# A nanobody at the helix and loop of a bacterial cyclase

The surface covered by this nanobody comprised a helix, the loop and strand that follow it, and a neighbouring patch near the target's N-terminus. The target was a cyclase from the Terrabacteria group, possibly a single domain of it. All structures and outcomes described here were computed, and none was tested in the laboratory.

Target sequence: MSYVVFRAKVADYDTWKQVFDEDATDRKSGGSEGGQLFRDASDPNLVFILFKWDLDKAREYGQSQHLQKKMQEAGVTEAPDIFFMEEVGQLSS

Starting nanobody: QVQLQESGGGLVQAGGSLRLSCAVSGILVSDYAMYWYRQAPGKQRELVAIILAGGKIVYADSAKGRFTISRDNTKNTVYLQMDNLKPEDTAVYYCNAFVNYEHYWGQGTQVTVSS

In silico complex, binder last:
Amino acid sequence: MSYVVFRAKVADYDTWKQVFDEDATDRKSGGSEGGQLFRDASDPNLVFILFKWDLDKAREYGQSQHLQKKMQEAGVTEAPDIFFMEEVGQLSS
Amino acid sequence: QVQLQESGGGLVQAGGSLRLSCAVSGILVSDYAMYWYRQAPGKQRELVAIILAGGKIVYADSAKGRFTISRDNTKNTVYLQMDNLKPEDTAVYYCNAFVNYEHYWGQGTQVTVSS
Repeated sequence: MSYVVFRAKVADYDTWKQVFDEDATDRKSGGSEGGQLFRDASDPNLVFILFKWDLDKAREYGQSQHLQKKMQEAGVTEAPDIFFMEEVGQLSS
Repeated sequence: QVQLQESGGGLVQAGGSLRLSCAVSGILVSDYAMYWYRQAPGKQRELVAIILAGGKIVYADSAKGRFTISRDNTKNTVYLQMDNLKPEDTAVYYCNAFVNYEHYWGQGTQVTVSS
């Protein structure tokens, strides 16, 4: 199973979240199978997402002009961290 | 090739107004998030305002209600209208563009607010 971890600093969480939610249909069309959204416990403008996503499709989406435009609209203020991952195990504790 | 040049700074009395301009080349200001930052002597650079590519605007708390960011796409210029200026607004003001995950800076323009 493949996953993408996305970590970004944003100018304003509520503004970012609105644009992020507007992109949901395009992410799905680009191959995203959804995921979990997190905020740092201390910094409300630091977000993490664990996406389930085919890695070839995720790389294509990540390089798209569409995503670059959305990042500019959403107010991502630094280069995001993006990791393309394969699941290698599960932990009971 | 992204270049930003600020202008419009100067000396103004408390309660006064200034309009800063940022002339931009190498990109269209409509396509990228554009920022105003400021740095007072002995302090860290701080965000003042952002206009996002889609037109959404974010202000720092210190700027809300007094400052207005805008852009003119035909002149490829970003503005910061500063009203009801206070001595604590004294700083070098920087224009910034976030392009392909990098921040590009102008040289800054000095704003000095006298009491």

Residues are numbered sequentially along each chain, without an antibody numbering scheme. At the start, the nanobody's CDR1 and CDR2 loops met the target's helix around Gln72, CDR2 also reached target Asp12 and Thr15, and CDR3 followed the target's loop towards Pro80. Each round made replacements in the baseline, the best nanobody so far, and was compared with it.

## Round 1: p.Phe98His

The CDR3 replacement p.Phe98His was predicted to be deleterious. Phe98 had rested against target Val76, Thr77 and Glu78, with a backbone hydrogen bond to Gln72. The variant could not be placed reliably, suggesting that a smaller, polar ring was a poor substitute.

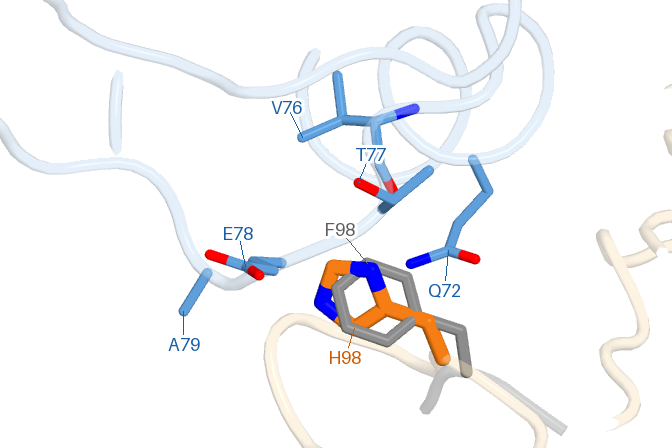
The nanobody's p.Phe98His is shown near target Gln72 and Val76 to Ala79, with the old side chain gray, the new one orange and target residues blue. Only one of the repeated predictions is pictured each time, with dashes for its possible hydrogen bonds; some don't hold up in repeat predictions, and the text doesn't count them.

## Round 2: p.Gly54Val

In CDR2, p.Gly54Val scored below the baseline. Gly54 had only grazed target Glu73, and the valine variant had no dependable binding geometry. A branched side chain may have strained a loop position suited to flexible glycine.

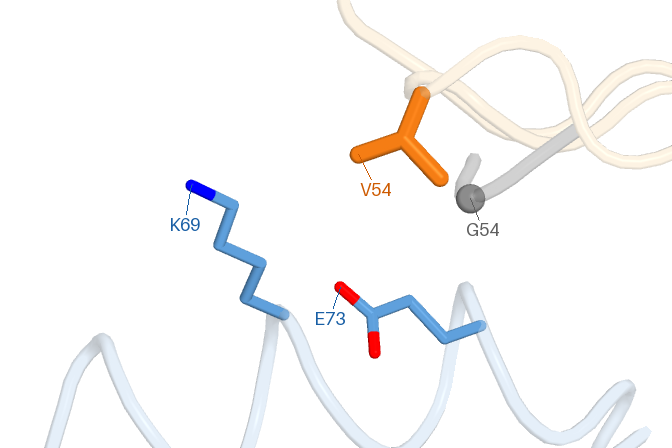
The site of p.Gly54Val is drawn with target Lys69 and Glu73.

## Round 3: p.Tyr32Arg

The replacement p.Tyr32Arg, in CDR1, was expected to reduce affinity. Tyr32 had made only marginal contact with target Gln72, and the arginine variant's placement was uncertain. So slight a contact did not explain the loss.

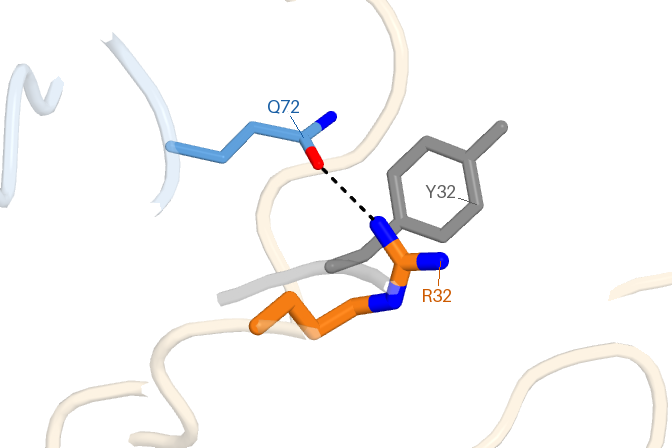
Target Gln72 is shown beside p.Tyr32Arg.

## Round 4: p.Leu52Asn, p.Asn100Leu and p.Tyr101Val

Together, p.Leu52Asn, p.Asn100Leu and p.Tyr101Val were predicted to diminish binding. In CDR2, Leu52 had lain against target Glu73 and Gly75. In CDR3, Asn100 had brushed target Gln68 and Gln72, while Tyr101 had covered Met71, Ala79 and Pro80. No reliable complex emerged, and no single replacement could be blamed.

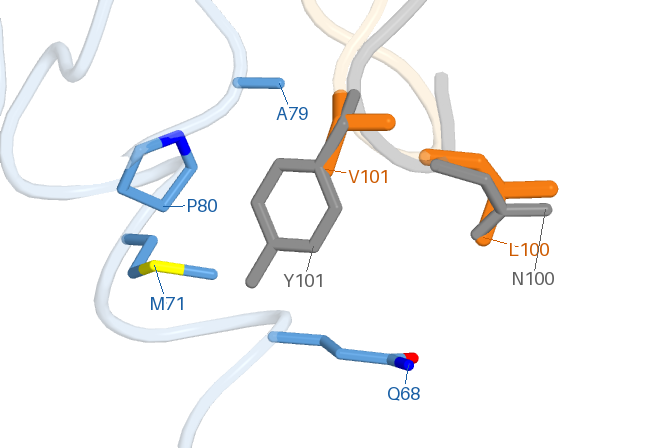
The replacements p.Tyr101Val and p.Asn100Leu appear with target Gln68, Met71, Ala79 and Pro80.

## Round 5: p.Ala53Leu

The CDR2 replacement p.Ala53Leu was predicted to be beneficial. Alanine had contacted only target Gln72, whereas leucine extended to Lys69 and Glu73 as well, and its backbone formed a hydrogen bond with that of Gln72. These polar helix residues have hydrocarbon stems, which probably gave leucine a surface to bury. The variant became the baseline.

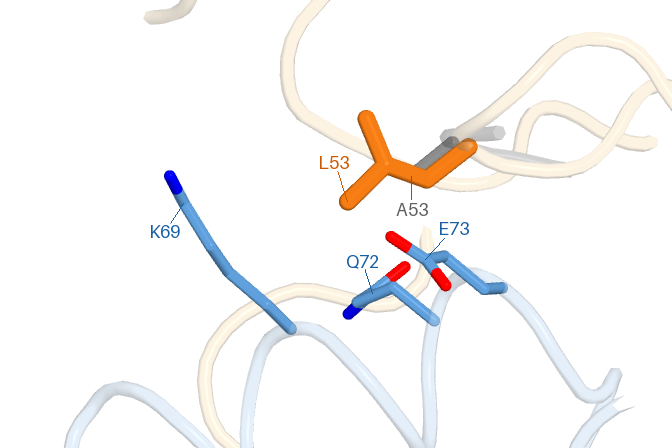
Target Lys69, Gln72 and Glu73 are drawn around p.Ala53Leu.

## Round 6: p.Gly54Lys

With p.Gly54Lys, the nanobody scored below the baseline. Glycine had made no persistent contact, while lysine leaned on target Glu73 and formed a salt bridge with it. However, the nanobody's Leu53 lost its backbone bond to target Gln72. An exposed ion pair, competing with water, may have been too little compensation.

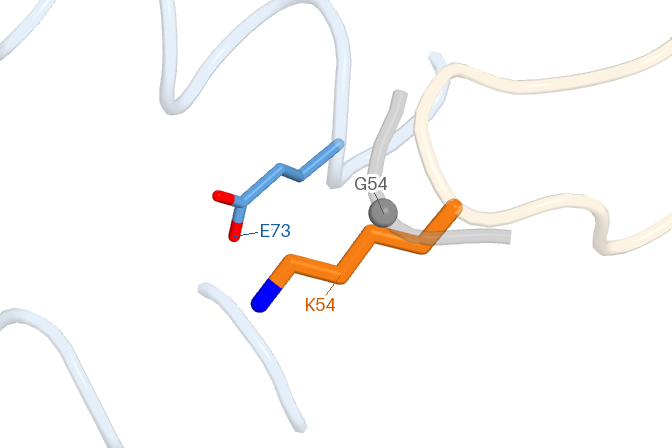
This view shows p.Gly54Lys and target Glu73.

## Round 7: p.Val58Met

In CDR2, p.Val58Met was expected to reduce affinity sharply. Val58 had sat against target Ala11, Asp12 and Thr15, but the methionine variant found no convincing position. Its longer, flexible side chain perhaps fitted this patch poorly.

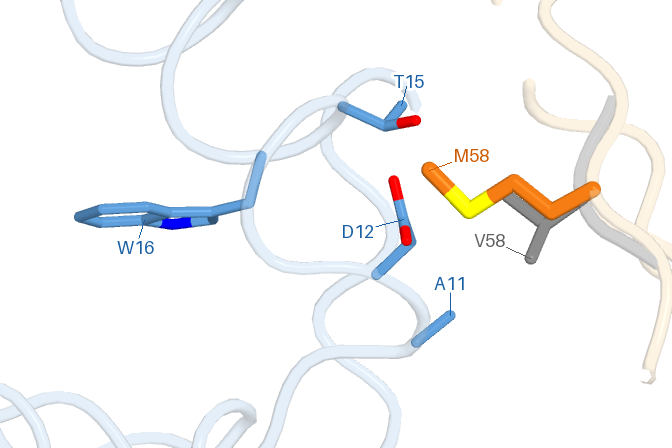
The p.Val58Met variant is laid onto the earlier design's pose, near target Ala11, Asp12, Thr15 and Trp16.

## Round 8: p.Leu52Ala

The replacement p.Leu52Ala was predicted to be strongly deleterious. Leu52 had contacted target Glu73 and Gly75, where the helix gives way to the loop, and the shortened variant could not be positioned with confidence. A methyl group was probably too small to fill that space.

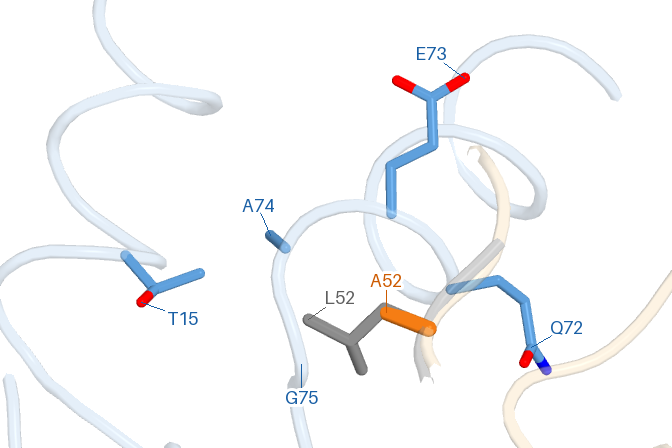
The p.Leu52Ala variant is superimposed on the earlier design's pose, with target Thr15 and Gln72 to Gly75.

## Round 9: p.Val58Thr

The p.Val58Thr variant scored far below the baseline. Valine's contacts with target Ala11, Asp12 and Thr15 gave way to an uncertain arrangement. Threonine has nearly the same shape but carries a hydroxyl in place of a methyl, so this position appeared to need nonpolar character as well as fit.

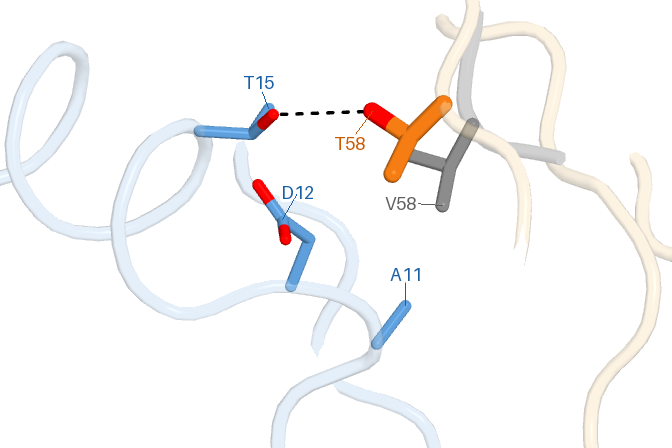
Target Ala11, Asp12 and Thr15 are shown with p.Val58Thr.

## Round 10: p.Leu52Lys, p.Val58Tyr and p.Phe98Gln

The combination of p.Leu52Lys, p.Val58Tyr and p.Phe98Gln was predicted to diminish binding greatly. It removed the leucine beside target Glu73 and Gly75, the valine at the target's Ala11 patch, and the phenyl ring against target Thr77 and Glu78. No trustworthy complex resulted. Added polarity was a plausible cause, although the individual effects could not be separated.

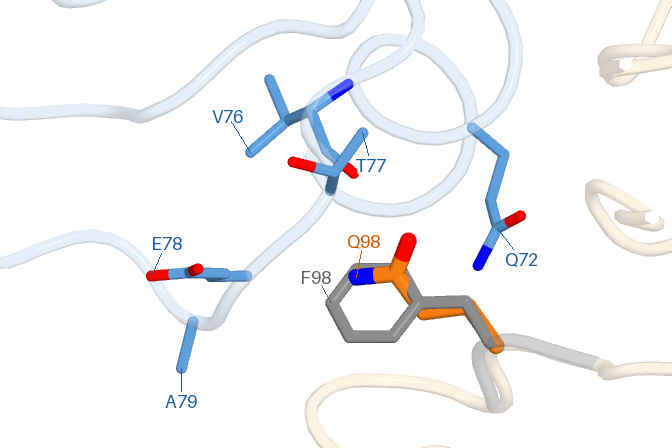
The replacement p.Phe98Gln is shown with the variant laid onto the earlier design's pose, beside target Gln72 and Val76 to Ala79.

## Round 11: p.Tyr101Phe

In CDR3, p.Tyr101Phe was predicted to be neutral. Phenylalanine kept tyrosine's contacts with target Ala79 and Pro80 and also reached Met71. The hydroxyl therefore seemed dispensable in this baseline, which nevertheless kept Tyr101.

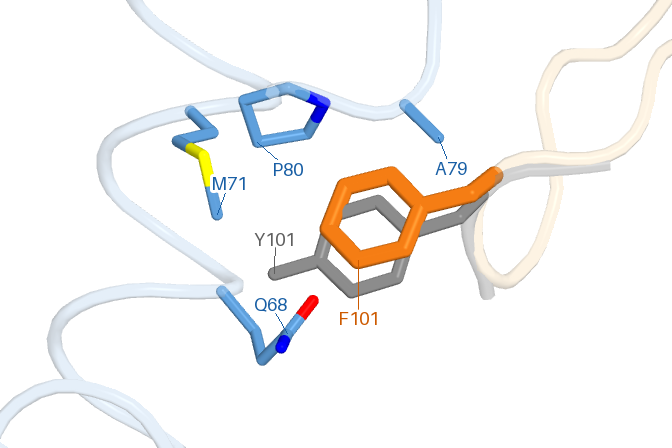
The site of p.Tyr101Phe appears with target Gln68, Met71, Ala79 and Pro80.

## Round 12: p.His103Phe

The CDR3 replacement p.His103Phe was expected to enhance affinity substantially. Histidine had formed a hydrogen bond to the backbone of target Thr77, whereas phenylalanine lay along the loop from Val76 to Ala79. Broad nonpolar contact apparently outweighed the lost bond.

The surrounding interface also shifted. The nanobody's Tyr35 gained contact with target Val76 and a hydrogen bond to its backbone, and its Ala33 settled against target Gln72. Meanwhile, nanobody Leu52 withdrew from target Gly75, and nanobody Phe98 from target Thr77 and Glu78. This variant was carried forward.

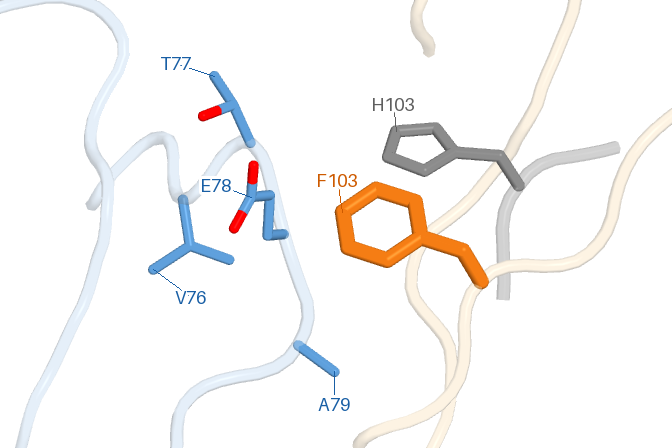
Target Val76, Thr77, Glu78 and Ala79 are drawn beside p.His103Phe.

## Round 13: p.Tyr32Arg, p.Gly54Lys and p.Val58Ile

Made together, p.Tyr32Arg, p.Gly54Lys and p.Val58Ile were predicted to boost binding. Arg32 rested on target Gln72, as tyrosine had in this baseline. Lys54, unlike glycine, contacted target Glu73 and made a backbone hydrogen bond to it. Ile58 retained valine's contact with target Ala11 and exchanged Asp12 for Thr15.

All three entered the baseline. The first two had each been unfavorable alone in earlier backgrounds, but isoleucine was never tested alone, so the gain could not be assigned to any one replacement.

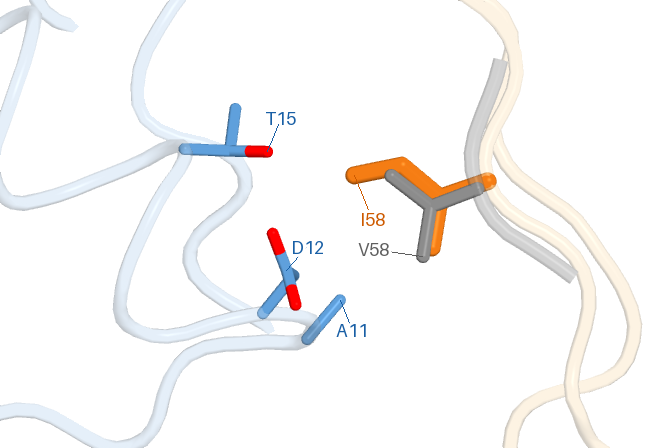
The replacement p.Val58Ile is shown with target Ala11, Asp12 and Thr15.

## Round 14: p.Ile50Leu

The CDR2 variant p.Ile50Leu scored about level with the baseline. Isoleucine had skimmed target Ala11, Gly75 and Thr77, and leucine skimmed only Ala11. Such light contacts presumably mattered little, and Ile50 was retained.

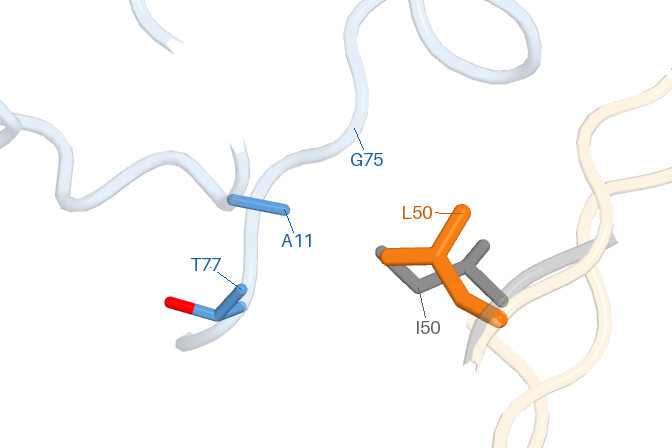
Target Ala11, Gly75 and Thr77 appear with p.Ile50Leu.

## Round 15: p.Phe103His

The reversion p.Phe103His was predicted to be strongly deleterious. Histidine still met target Thr77 and Glu78 but lost phenylalanine's contacts with Val76 and Ala79. The nanobody's Asn100 lost its hydrogen bond to target Gln68, its Lys54 traded the backbone bond to target Glu73 for a salt bridge, and its Tyr101 gained contact with target Met71. The result supported the value of a nonpolar ring at position 103 in a second background.

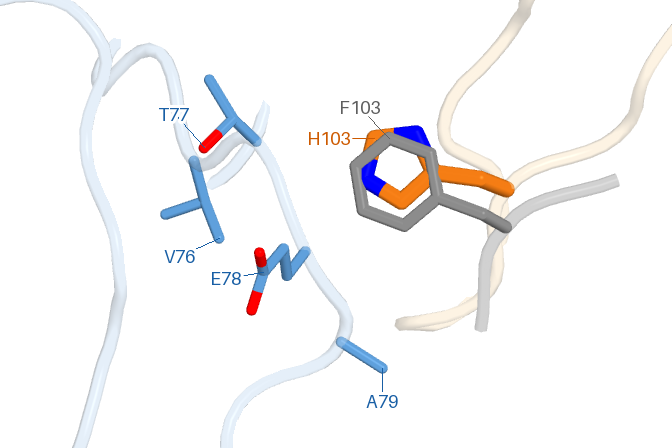
This view shows p.Phe103His along target Val76 to Ala79.

## Round 16: p.Phe103Tyr

With p.Phe103Tyr, affinity was expected to be greatly reduced. Tyrosine kept the contacts with target Thr77, Glu78 and Ala79 and formed hydrogen bonds to the backbone of Val76 and Glu78, but lost the close fit against Val76. The nanobody's Lys54 again switched from backbone bond to salt bridge at target Glu73. The new bonds may not have repaid the cost of taking a hydroxyl out of water, consistent with histidine's poor showing here.

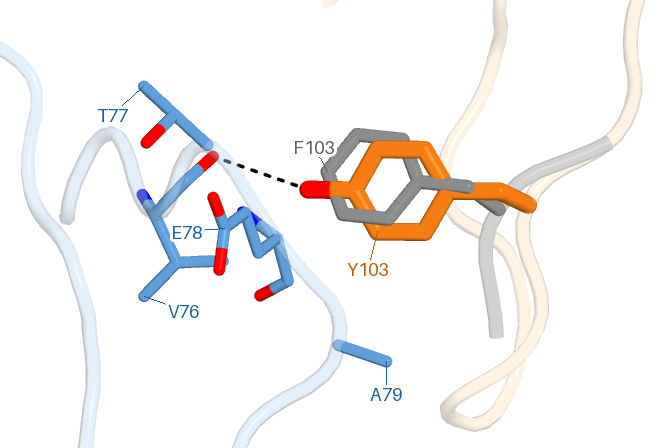
The replacement p.Phe103Tyr is drawn with target Val76 to Ala79.

## Round 17: p.Tyr101Arg

The p.Tyr101Arg variant scored below the baseline. By this stage, Tyr101 lay against target Gly62, Pro80 and Ile82 and bonded to the Gly62 backbone, whereas arginine merely grazed Gln68 and Ala79. The nanobody's Phe98 gained contact with target Ala79, and its Lys54 once more exchanged the backbone bond for a salt bridge. Given the earlier tolerance of phenylalanine, this largely nonpolar patch seemed to prefer an aromatic ring.

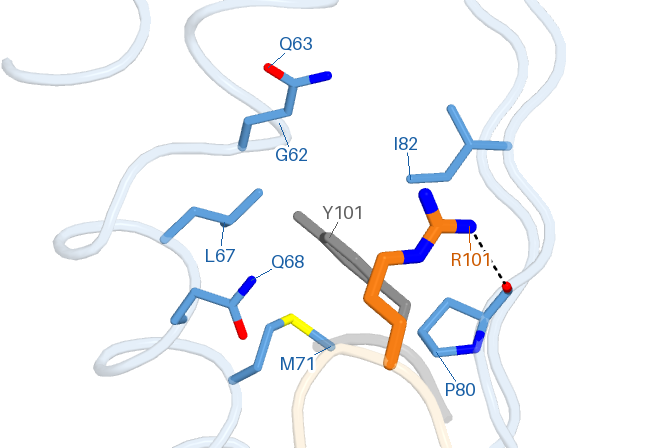
Target Gly62, Gln63, Leu67, Gln68, Met71, Pro80 and Ile82 are shown around p.Tyr101Arg.

## Round 18: p.Lys56His

In CDR2, p.Lys56His was predicted to be neutral. Lysine had rested on target Thr15 and formed a hydrogen bond with it, while histidine hardly reached it. The nanobody's Tyr101 gained contact with target Met71. The Thr15 bond was apparently expendable, though Lys56 stayed in the baseline.

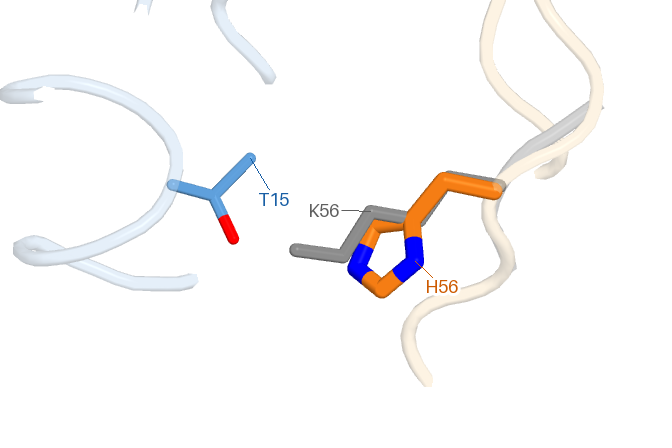
The site of p.Lys56His is shown with target Thr15.

## Round 19: p.Ala33Val

The CDR1 replacement p.Ala33Val was predicted to diminish binding. Valine preserved alanine's backbone hydrogen bond to target Gln72 and added contact with that residue, while the nanobody's Tyr101 reached target Met71. These contacts did not explain the decline, and Ala33 was kept.

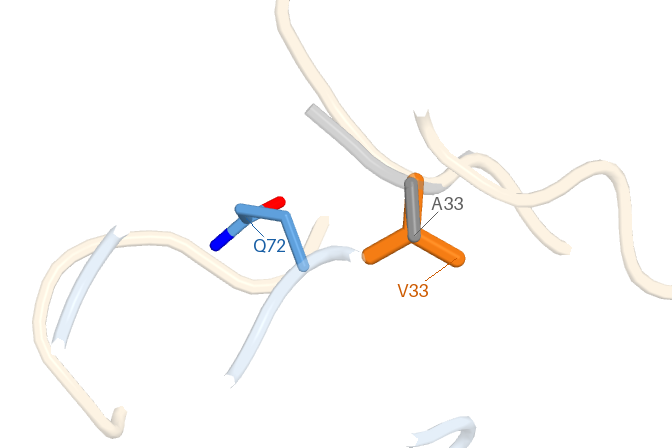
Target Gln72 is drawn next to p.Ala33Val.

## The resulting nanobody and the target's preferences

The best design was that of round 13, carrying p.Tyr32Arg, p.Ala53Leu, p.Gly54Lys, p.Val58Ile and p.His103Phe. It scored far above the starting nanobody, and its interface was modelled with confidence.

Final nanobody: QVQLQESGGGLVQAGGSLRLSCAVSGILVSDRAMYWYRQAPGKQRELVAIILLKGKIIYADSAKGRFTISRDNTKNTVYLQMDNLKPEDTAVYYCNAFVNYEFYWGQGTQVTVSS

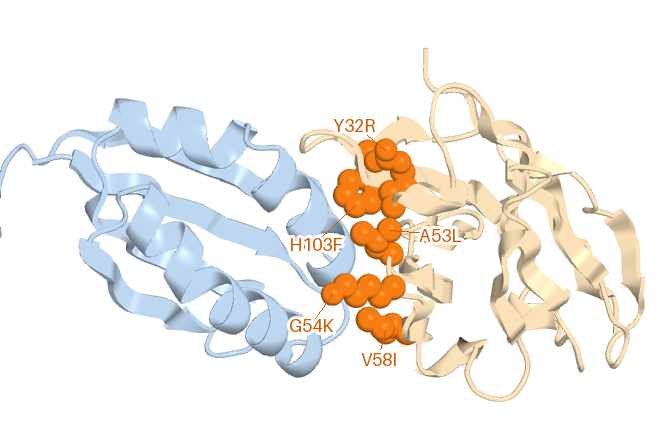
The final complex is shown with the target pale blue, the nanobody pale orange and the side chains that differ from the start as orange spheres.

The predictions favored nonpolar side chains arranged around a core of backbone hydrogen bonds. Target Gln72 anchored that core, bonding with nanobody Ala33, Leu53 and Phe98, while the nanobody's Tyr35 and framework Tyr37 bonded to the backbone of the target's loop.

Along that loop, the clearest preference was for phenylalanine at nanobody position 103. Phenylalanine was also favored at 98, against target Met71, Val76 and Pro80, and an aromatic ring at 101, near target Pro80. The target's helix suited leucines at nanobody positions 52 and 53, and its Ala11 patch suited a compact, branched hydrocarbon, valine or isoleucine, at 58. Nanobody positions 50 and 56 each tolerated the alternative tried, while Arg32 and Lys54 were supported only in combination with Ile58.

The predictions argued against polar rings at nanobody positions 98 and 103, truncation at 52, methionine or threonine at 58, arginine at 101, and valine at 33 or 54. They also discouraged pursuing a salt bridge to target Glu73 at the expense of backbone bonds, since every variant that made this exchange scored below its baseline.